The surface this binder covers on its target, a DUF1993 domain-containing protein, is formed mostly by helices and loops, with nonpolar side chains set among charged ones. The binder is a 70-residue minibinder with three helices. Every structure and outcome here comes from computed predictions, with nothing measured.

Target sequence: MTPTLYTHSVPVLKQMLTALKAILAQAADHAAAKSIEPDAFLQARLAPDMFPLLKQVQIAADFARGIAARLAGVEVPKFEGHEKSFADLDTLLAQTLAFLDSVDAARFAGKETAEIVLRPGTPKEKKLSGQAYLAHYGLPQFFFHVTTAYALLRHNGLPIGKRDFMGAY

Starting binder: NRALELLEDYIDRNGGEEWSPERIKRLKKEFLAGLEDFKRERRRAGLSSSSGSSEEVDEEIRAYLIKFFA

Folding the sequences together gives this model.
């Protein structure tokens, strides 16, 4: 009875965000225990022209909310991106998970063929079916950012591994 | 505007596509306003050329992008 489009989207997003939330809690504890300034992690970048960890987490959350909202046909929640601390990111992820929980799975029924319009009215406007949007845009974008966040933390000394990234499923 | 082109490219390459049009508009205003201050500070500190070559202008804007999104 649960739509396939739902079971292949929201539970995946929740799994990965729950895991990321735990990883960030570990990062905050690690920084405190080692007397490391939080910005040594939060402002770390894989390359000078890539966003720092803080932004990688914010953007992962943006894509998670965007995926669930667009496929459910509800308004995408607006977040301003004002987080500055591990505590702020923890709150952001809790709020994002709460939003994902609030989206009724029944709304996903029939949305595989619904039209999703990205960047409407711009030169980069793209129209995708709900299925194509999820498989070729939404999930790849989301995983890019959660993986980059993981890599930044691991690269900068947090003792996490693939099990932490995968979380519970 | 070259600065705005580089900002938009930076956002696109780095995953800011989900940001609202209102947020992007606000970022553009903030970016341009801060860029003039950044240029003045670099010039006062002797860190920029007055030649204005396209490569030097782009490098300055890219340096500011890193600061702006810190």
């Amino acid at each position: 009875m649960t739509p396939t489009l739902y079971t292949h989207s929201v539970p995946v997003l929740k799994q990965m965000l729950t895991a990321l939330k735990a990883i960030l809690a570990q990062a905050a504890d690690h920084a405190a225990a080692k007397s490391i300034e939080p910005d040594a992690f939060l402002q770390a970048r894989l390359a000078p022209d890539m966003f720092p960890l803080l932004k990688q987490v914010q953007i992962a959350a943006d894509f998670a909310r965007g995926i669930a909202a667009r496929l459910a046909g509800v308004e995408v929640p607006k977040f301003e991106g004002h987080e500055k601390s591990f505590a702020d990111l923890d709150t952001l992820l809790a709020q994002t998970l709460a939003f994902l929980d609030s989206v009724d799975a029944a709304r996903f029924a029939g949305k595989e063929t619904a039209e999703i319009v990205l960047r409407p009215g711009t030169p980069k406007e793209k129209k995708l079916s709900g299925q194509a949007y999820l498989a070729h845009y939404g999930l790849p974008q989301f995983f890019f950012h959660v993986t980059t966040a993981y890599a930044l933390l691991r690269h900068n000394g947090l003792p996490i591994g693939k099990r932490d990234f995968m979380g519970a499923y | 505007n070259r600065a705005l082109e580089l900002l938009e490219d930076y956002i696109d390459r780095n995953g800011g596509e989900e940001w609202s049009p209102e947020r992007i508009k606000r970022l553009k205003k903030e970016f341009l306003a801060g860029l003039e201050d950044f240029k003045r500070e670099r010039r006062r500190a002797g860190l920029s050329s007055s030649s204005g070559s396209s490569e030097e202008v782009d490098e300055e804007i890219r340096a500011y992008l890193i600061k702006f999104f810190a």

Each step alters the current lead, the best design so far, beginning with the starting binder.

## Step 1: Positions 12 and 23

With leucine in place of Asp12 and aspartate in place of Arg23, the binder is predicted to hold the target far less firmly. Asp12, in helix 1, forms salt bridges with the target's Arg119 and Lys124, while Arg23, in helix 2, grazes its Asp62 and Glu80. The variant cannot be placed reliably, but lost attraction and new repulsion are both plausible.

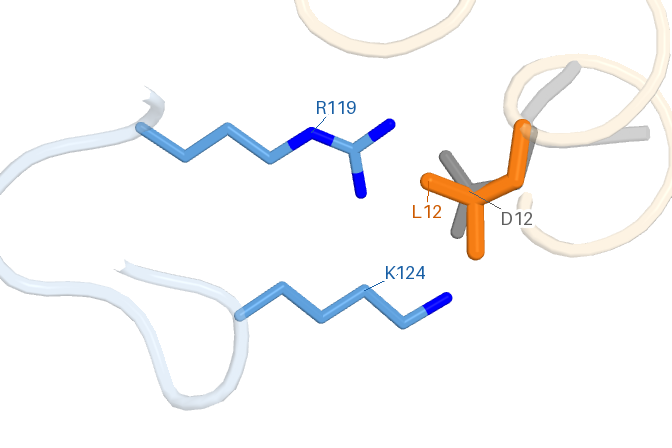
Leucine in place of Asp12, overlaid on the earlier pose near Arg119 and Lys124, with the old side chain gray, the new one orange and target residues blue. Here and below, any dashes link polar atoms that lie close in one sampled model; the text goes by what most predictions agree on, which may be fewer bonds.

## Step 2: Position 18

If tryptophan is put in place of Glu18, the target is expected to find the binder a much looser partner. This loop glutamate rests against the target's Asp62 and Phe63 and pairs with its Arg70. No dependable pose emerges for tryptophan, which lacks the charge and may be too bulky.

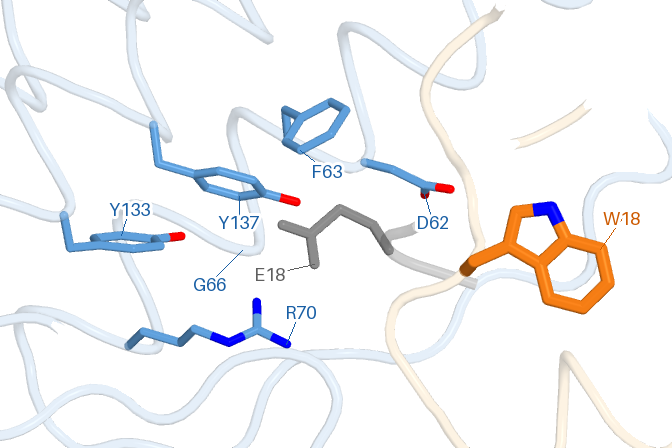
Tryptophan in place of Glu18, with the target's Asp62, Phe63 and Arg70.

## Step 3: Position 10

With tryptophan in place of Tyr10, the modelled binder appears to bind more tightly. Tyrosine, in helix 1, hydrogen-bonds to the target's Arg45 and lies against its Asp49 and Phe51. Tryptophan gives up that bond but also reaches Met50, suggesting that broader coverage of this target loop matters more. This becomes the current lead.

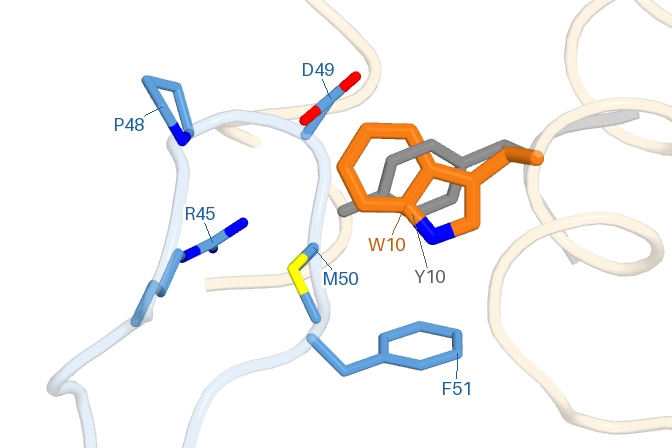
Tryptophan in place of Tyr10, with the target's Arg45, Asp49, Met50 and Phe51.

## Step 4: Positions 7 and 60

Given phenylalanine in place of Leu7 and leucine in place of Glu60, the model expects improved binding. Neither position, in helices 1 and 3 respectively, touches the target consistently before or after. The binder's Trp19 regains a contact with target Phe51 lost in step 3, but the cause of the gain is unclear. Both replacements are carried forward.

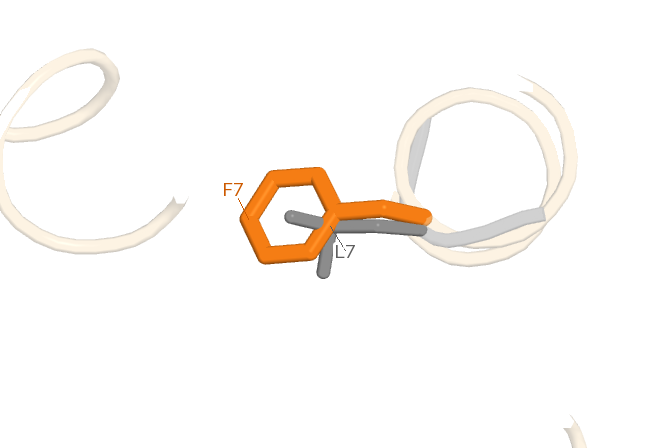
Phenylalanine in place of Leu7, with no target residue near enough to draw.

## Step 5: Position 15

With methionine in place of Gly15, the complex shows improved predicted binding. Glycine only brushes the target from the binder's loop. Methionine settles against the target's Ile59 and Phe63, and its backbone hydrogen-bonds to Gln141. Neighbouring contacts shift too, and binder Arg23 pairs with target Asp62. Covering the nonpolar patch probably explains the gain, and Met15 joins the current lead.

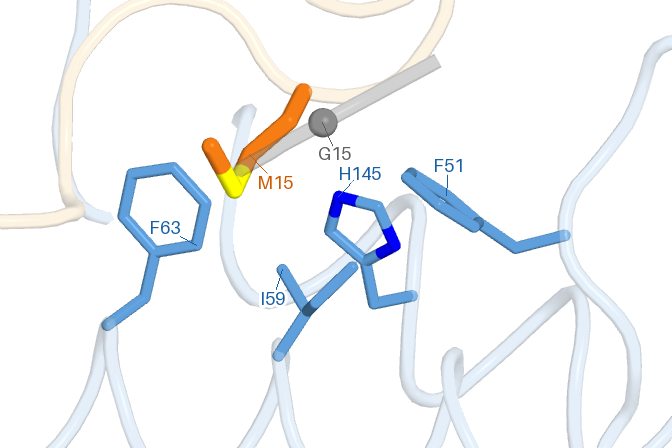
Methionine in place of Gly15, with the target's Phe51, Ile59, Phe63 and His145.

## Step 6: Positions 69 and 70

Tryptophan in place of Phe69, together with tyrosine in place of Ala70, makes predicted binding much weaker. In the current lead, Phe69 leans on the target's Phe51, and the backbone of this tail hydrogen-bonds to its Arg45 and Lys55. Larger rings may disturb that fit, though the variant's pose is too uncertain to tell.

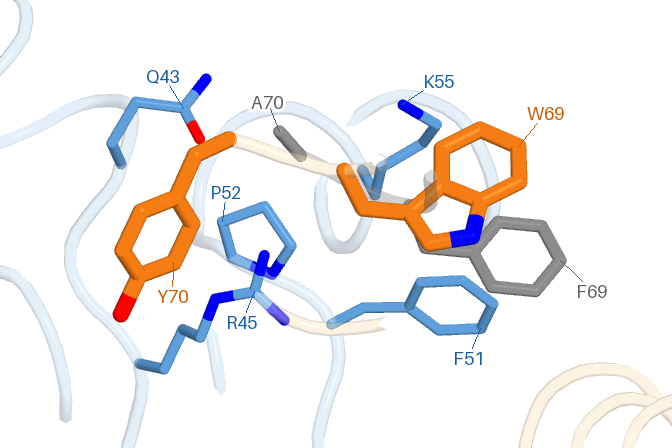
Tryptophan in place of Phe69 and tyrosine in place of Ala70, overlaid on the earlier pose near the target's Arg45, Phe51 and Lys55.

## Step 7: Positions 15 and 18

With glutamine in place of Met15 and lysine in place of Glu18, the binder is predicted to hold on far less firmly. No trustworthy pose results. Glutamine would bring a polar amide to methionine's nonpolar patch, and lysine would turn attraction to the target's Arg70 into repulsion. Either could be responsible.

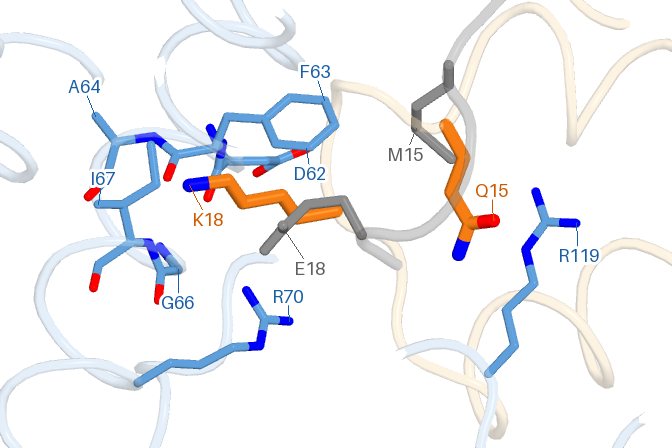
Glutamine in place of Met15 and lysine in place of Glu18, overlaid on the earlier pose near the target's Asp62, Phe63 and Arg70.

## Step 8: Positions 10 and 15

If tyrosine returns in place of Trp10 and glycine in place of Met15, the binder is computed to be a much looser partner. Position 10 loses the target's Met50, and position 15 now only skims Ile59 and Phe63. The replacements from step 4 evidently cannot compensate.

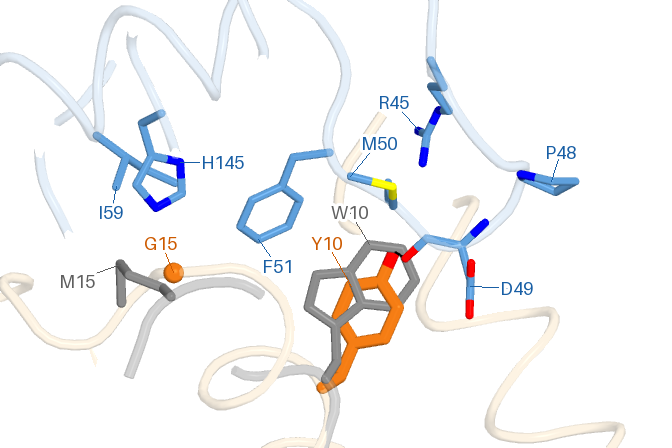
Tyrosine in place of Trp10 and glycine in place of Met15, with the target's Asp49, Met50, Phe51 and Ile59.

## Step 9: Positions 14 and 17

With tryptophan in place of Asn14 and leucine in place of Glu17, the modelled binder appears to bind about as tightly. At the end of helix 1, Trp14 keeps asparagine's contacts and adds packing against the target's Asp49, Met50 and Phe144. In the loop, Leu17 adds packing against its Lys126 and Tyr137. However, binder Asp12 loses target Arg119, and binder Met15 loses Phe63 and Gln141. Gains and losses may cancel, and the current lead stands.

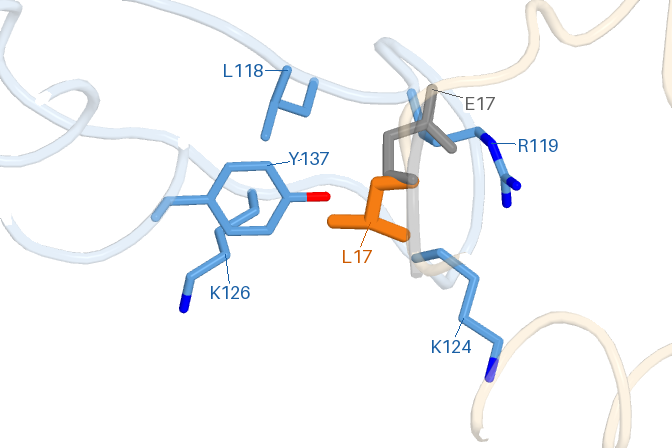
Leucine in place of Glu17, with the target's Leu118, Arg119, Lys126 and Tyr137.

## Step 10: Positions 10 and 28

Given tyrosine in place of Trp10 and serine in place of Lys28, the model expects sharply diminished binding. Tyrosine recovers its bond to the target's Arg45 but loses Met50, while binder Met15 slips from target Phe63 and Gln141. Position 28, in helix 2, makes no lasting contact either way, so its share is unclear.

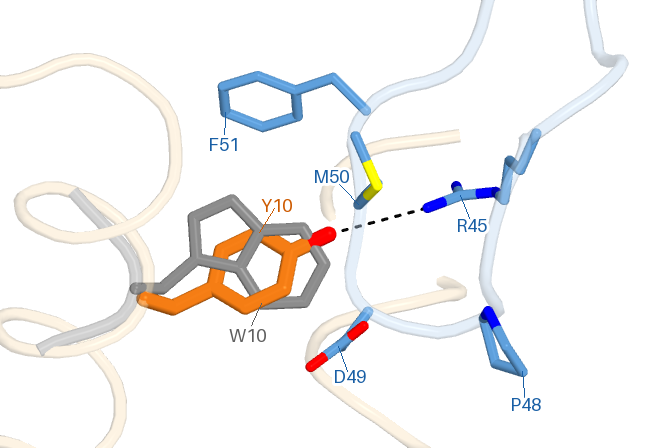
Tyrosine in place of Trp10, with the target's Arg45, Asp49, Met50 and Phe51.

## Step 11: Position 70

With tyrosine in place of Ala70, the complex shows severely impaired predicted binding. This last residue keeps its backbone bond to the target's Lys55 and gains contact with Gln43, while binder Arg23 loses its salt bridge to target Asp62. These changes hardly explain so large a drop.

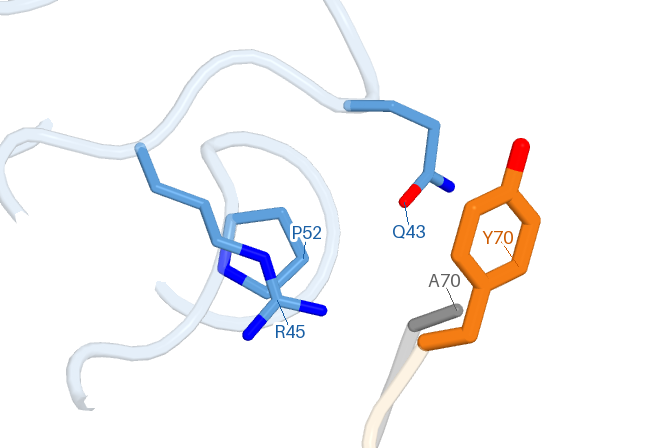
Tyrosine in place of Ala70, with the target's Gln43, Arg45 and Pro52.

## Step 12: Position 26

Lysine in place of Arg26 makes predicted binding weaker. Arginine reaches from helix 2 to form a salt bridge with the target's Glu80, which lysine scarcely meets. Since both are positive, arginine's length and broad charged tip probably matter.

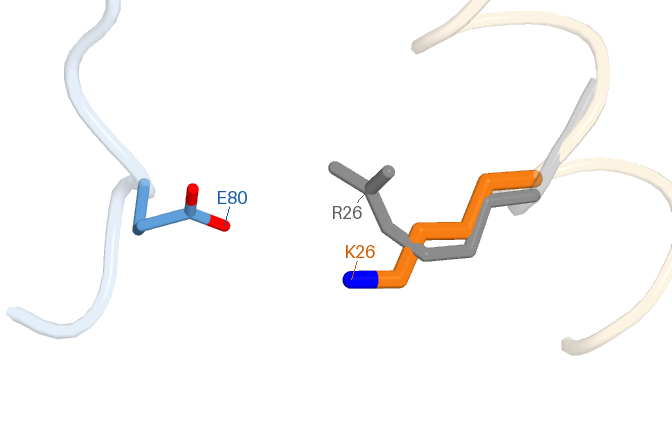
Lysine in place of Arg26, with the target's Glu80.

## Step 13: Position 10

With valine in place of Trp10, the binder is predicted to hold the target far less firmly. Valine keeps the target's Phe51 but loses Asp49 and Met50, and binder Met15 again leaves Phe63 and Gln141. A small nonpolar side chain seems insufficient here.

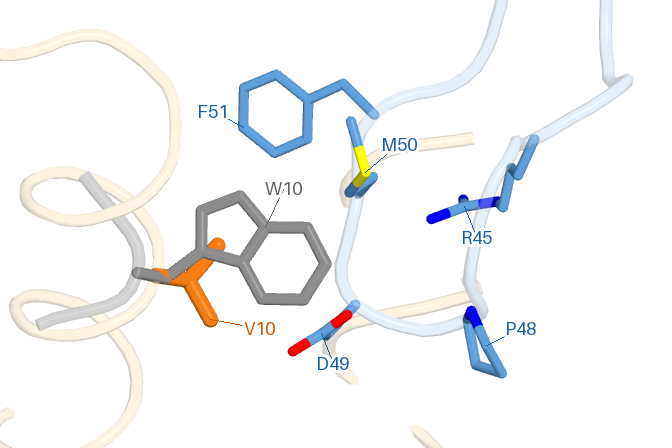
Valine in place of Trp10, with the target's Asp49, Met50 and Phe51.

## Step 14: Position 10

If tyrosine alone is put in place of Trp10, the target is expected to find a looser partner. Tyrosine still covers the target's Asp49 and Phe51 and bonds to the Asp49 backbone, but misses Met50. The drop is milder than in steps 8 and 10, suggesting that the second replacement in each added to the loss.

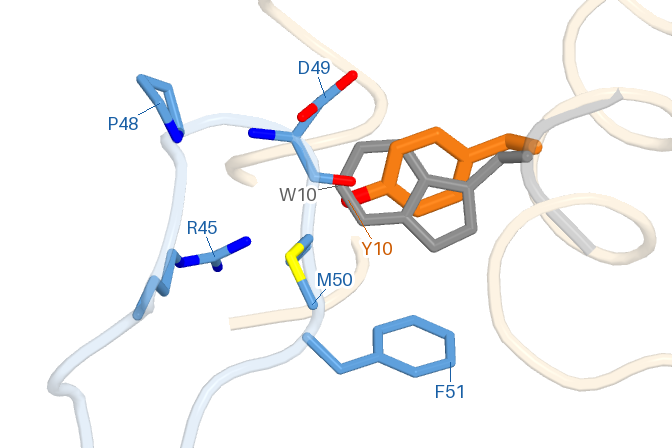
Tyrosine in place of Trp10, with the target's Asp49, Met50 and Phe51.

## Step 15: Positions 10 and 69

With arginine in place of Trp10 and tryptophan in place of Phe69, the modelled binder appears to bind much less tightly. Arginine retains only the target's Asp49. Trp69 lies against its Phe51 and Lys55, but the tail's backbone bonds to Arg45 and Lys55 disappear, as does binder Met15's hold on Phe63 and Gln141. Neither replacement can be blamed alone.

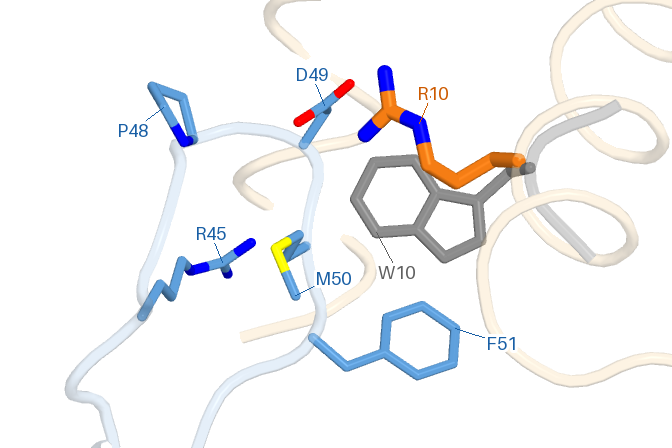
Arginine in place of Trp10, with the target's Asp49, Met50 and Phe51.

## Step 16: Positions 16 and 70

Given glutamine in place of Gly16 and lysine in place of Ala70, the model expects improved binding. Where the loop glycine made only glancing contact, glutamine hydrogen-bonds to the target's Gln141. Lys70 keeps alanine's backbone bond to target Lys55. The new bond may help, but the replacements' contributions cannot be separated. Both are kept.

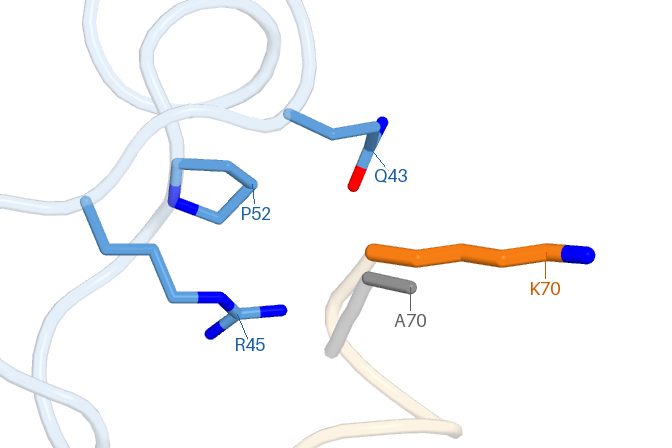
Lysine in place of Ala70, with the target's Gln43, Arg45 and Pro52.

## What this target wants

The best design carries Phe7, Trp10, Met15, Gln16, Leu60 and Lys70, and is predicted to bind far better than the start.

Final binder: NRALELFEDWIDRNMQEEWSPERIKRLKKEFLAGLEDFKRERRRAGLSSSSGSSEEVDELIRAYLIKFFK

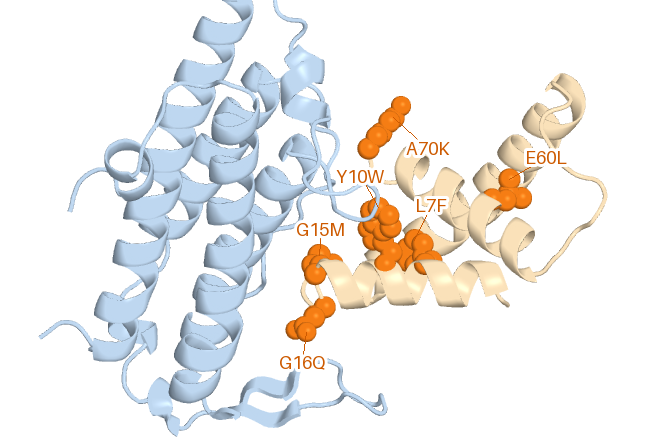
The final complex, with the target pale blue, the binder pale orange and side chains that differ from the start as orange spheres.

The predictions favor a broad aromatic at binder position 10, over the target's Asp49, Met50 and Phe51, with tryptophan ahead of tyrosine and well ahead of valine. At 15 they favor a flexible nonpolar side chain reaching the target's Ile59 and Phe63. Around these, they favor matched charges: binder Glu18 with Arg70, Arg26 with Glu80 and, less certainly, Asp12 with Arg119 and Lys124, and Arg23 with Asp62. Gln16 with Lys70, like Phe7 with Leu60, is supported only as a pair.

The predictions disfavor breaking those salt bridges, shrinking position 10, or putting tyrosine at the end of the tail, whose backbone bonds to the target's Arg45 and Lys55. Extra nonpolar contact at 14 and 17 brings no predicted gain, so judge each new contact alongside those it displaces.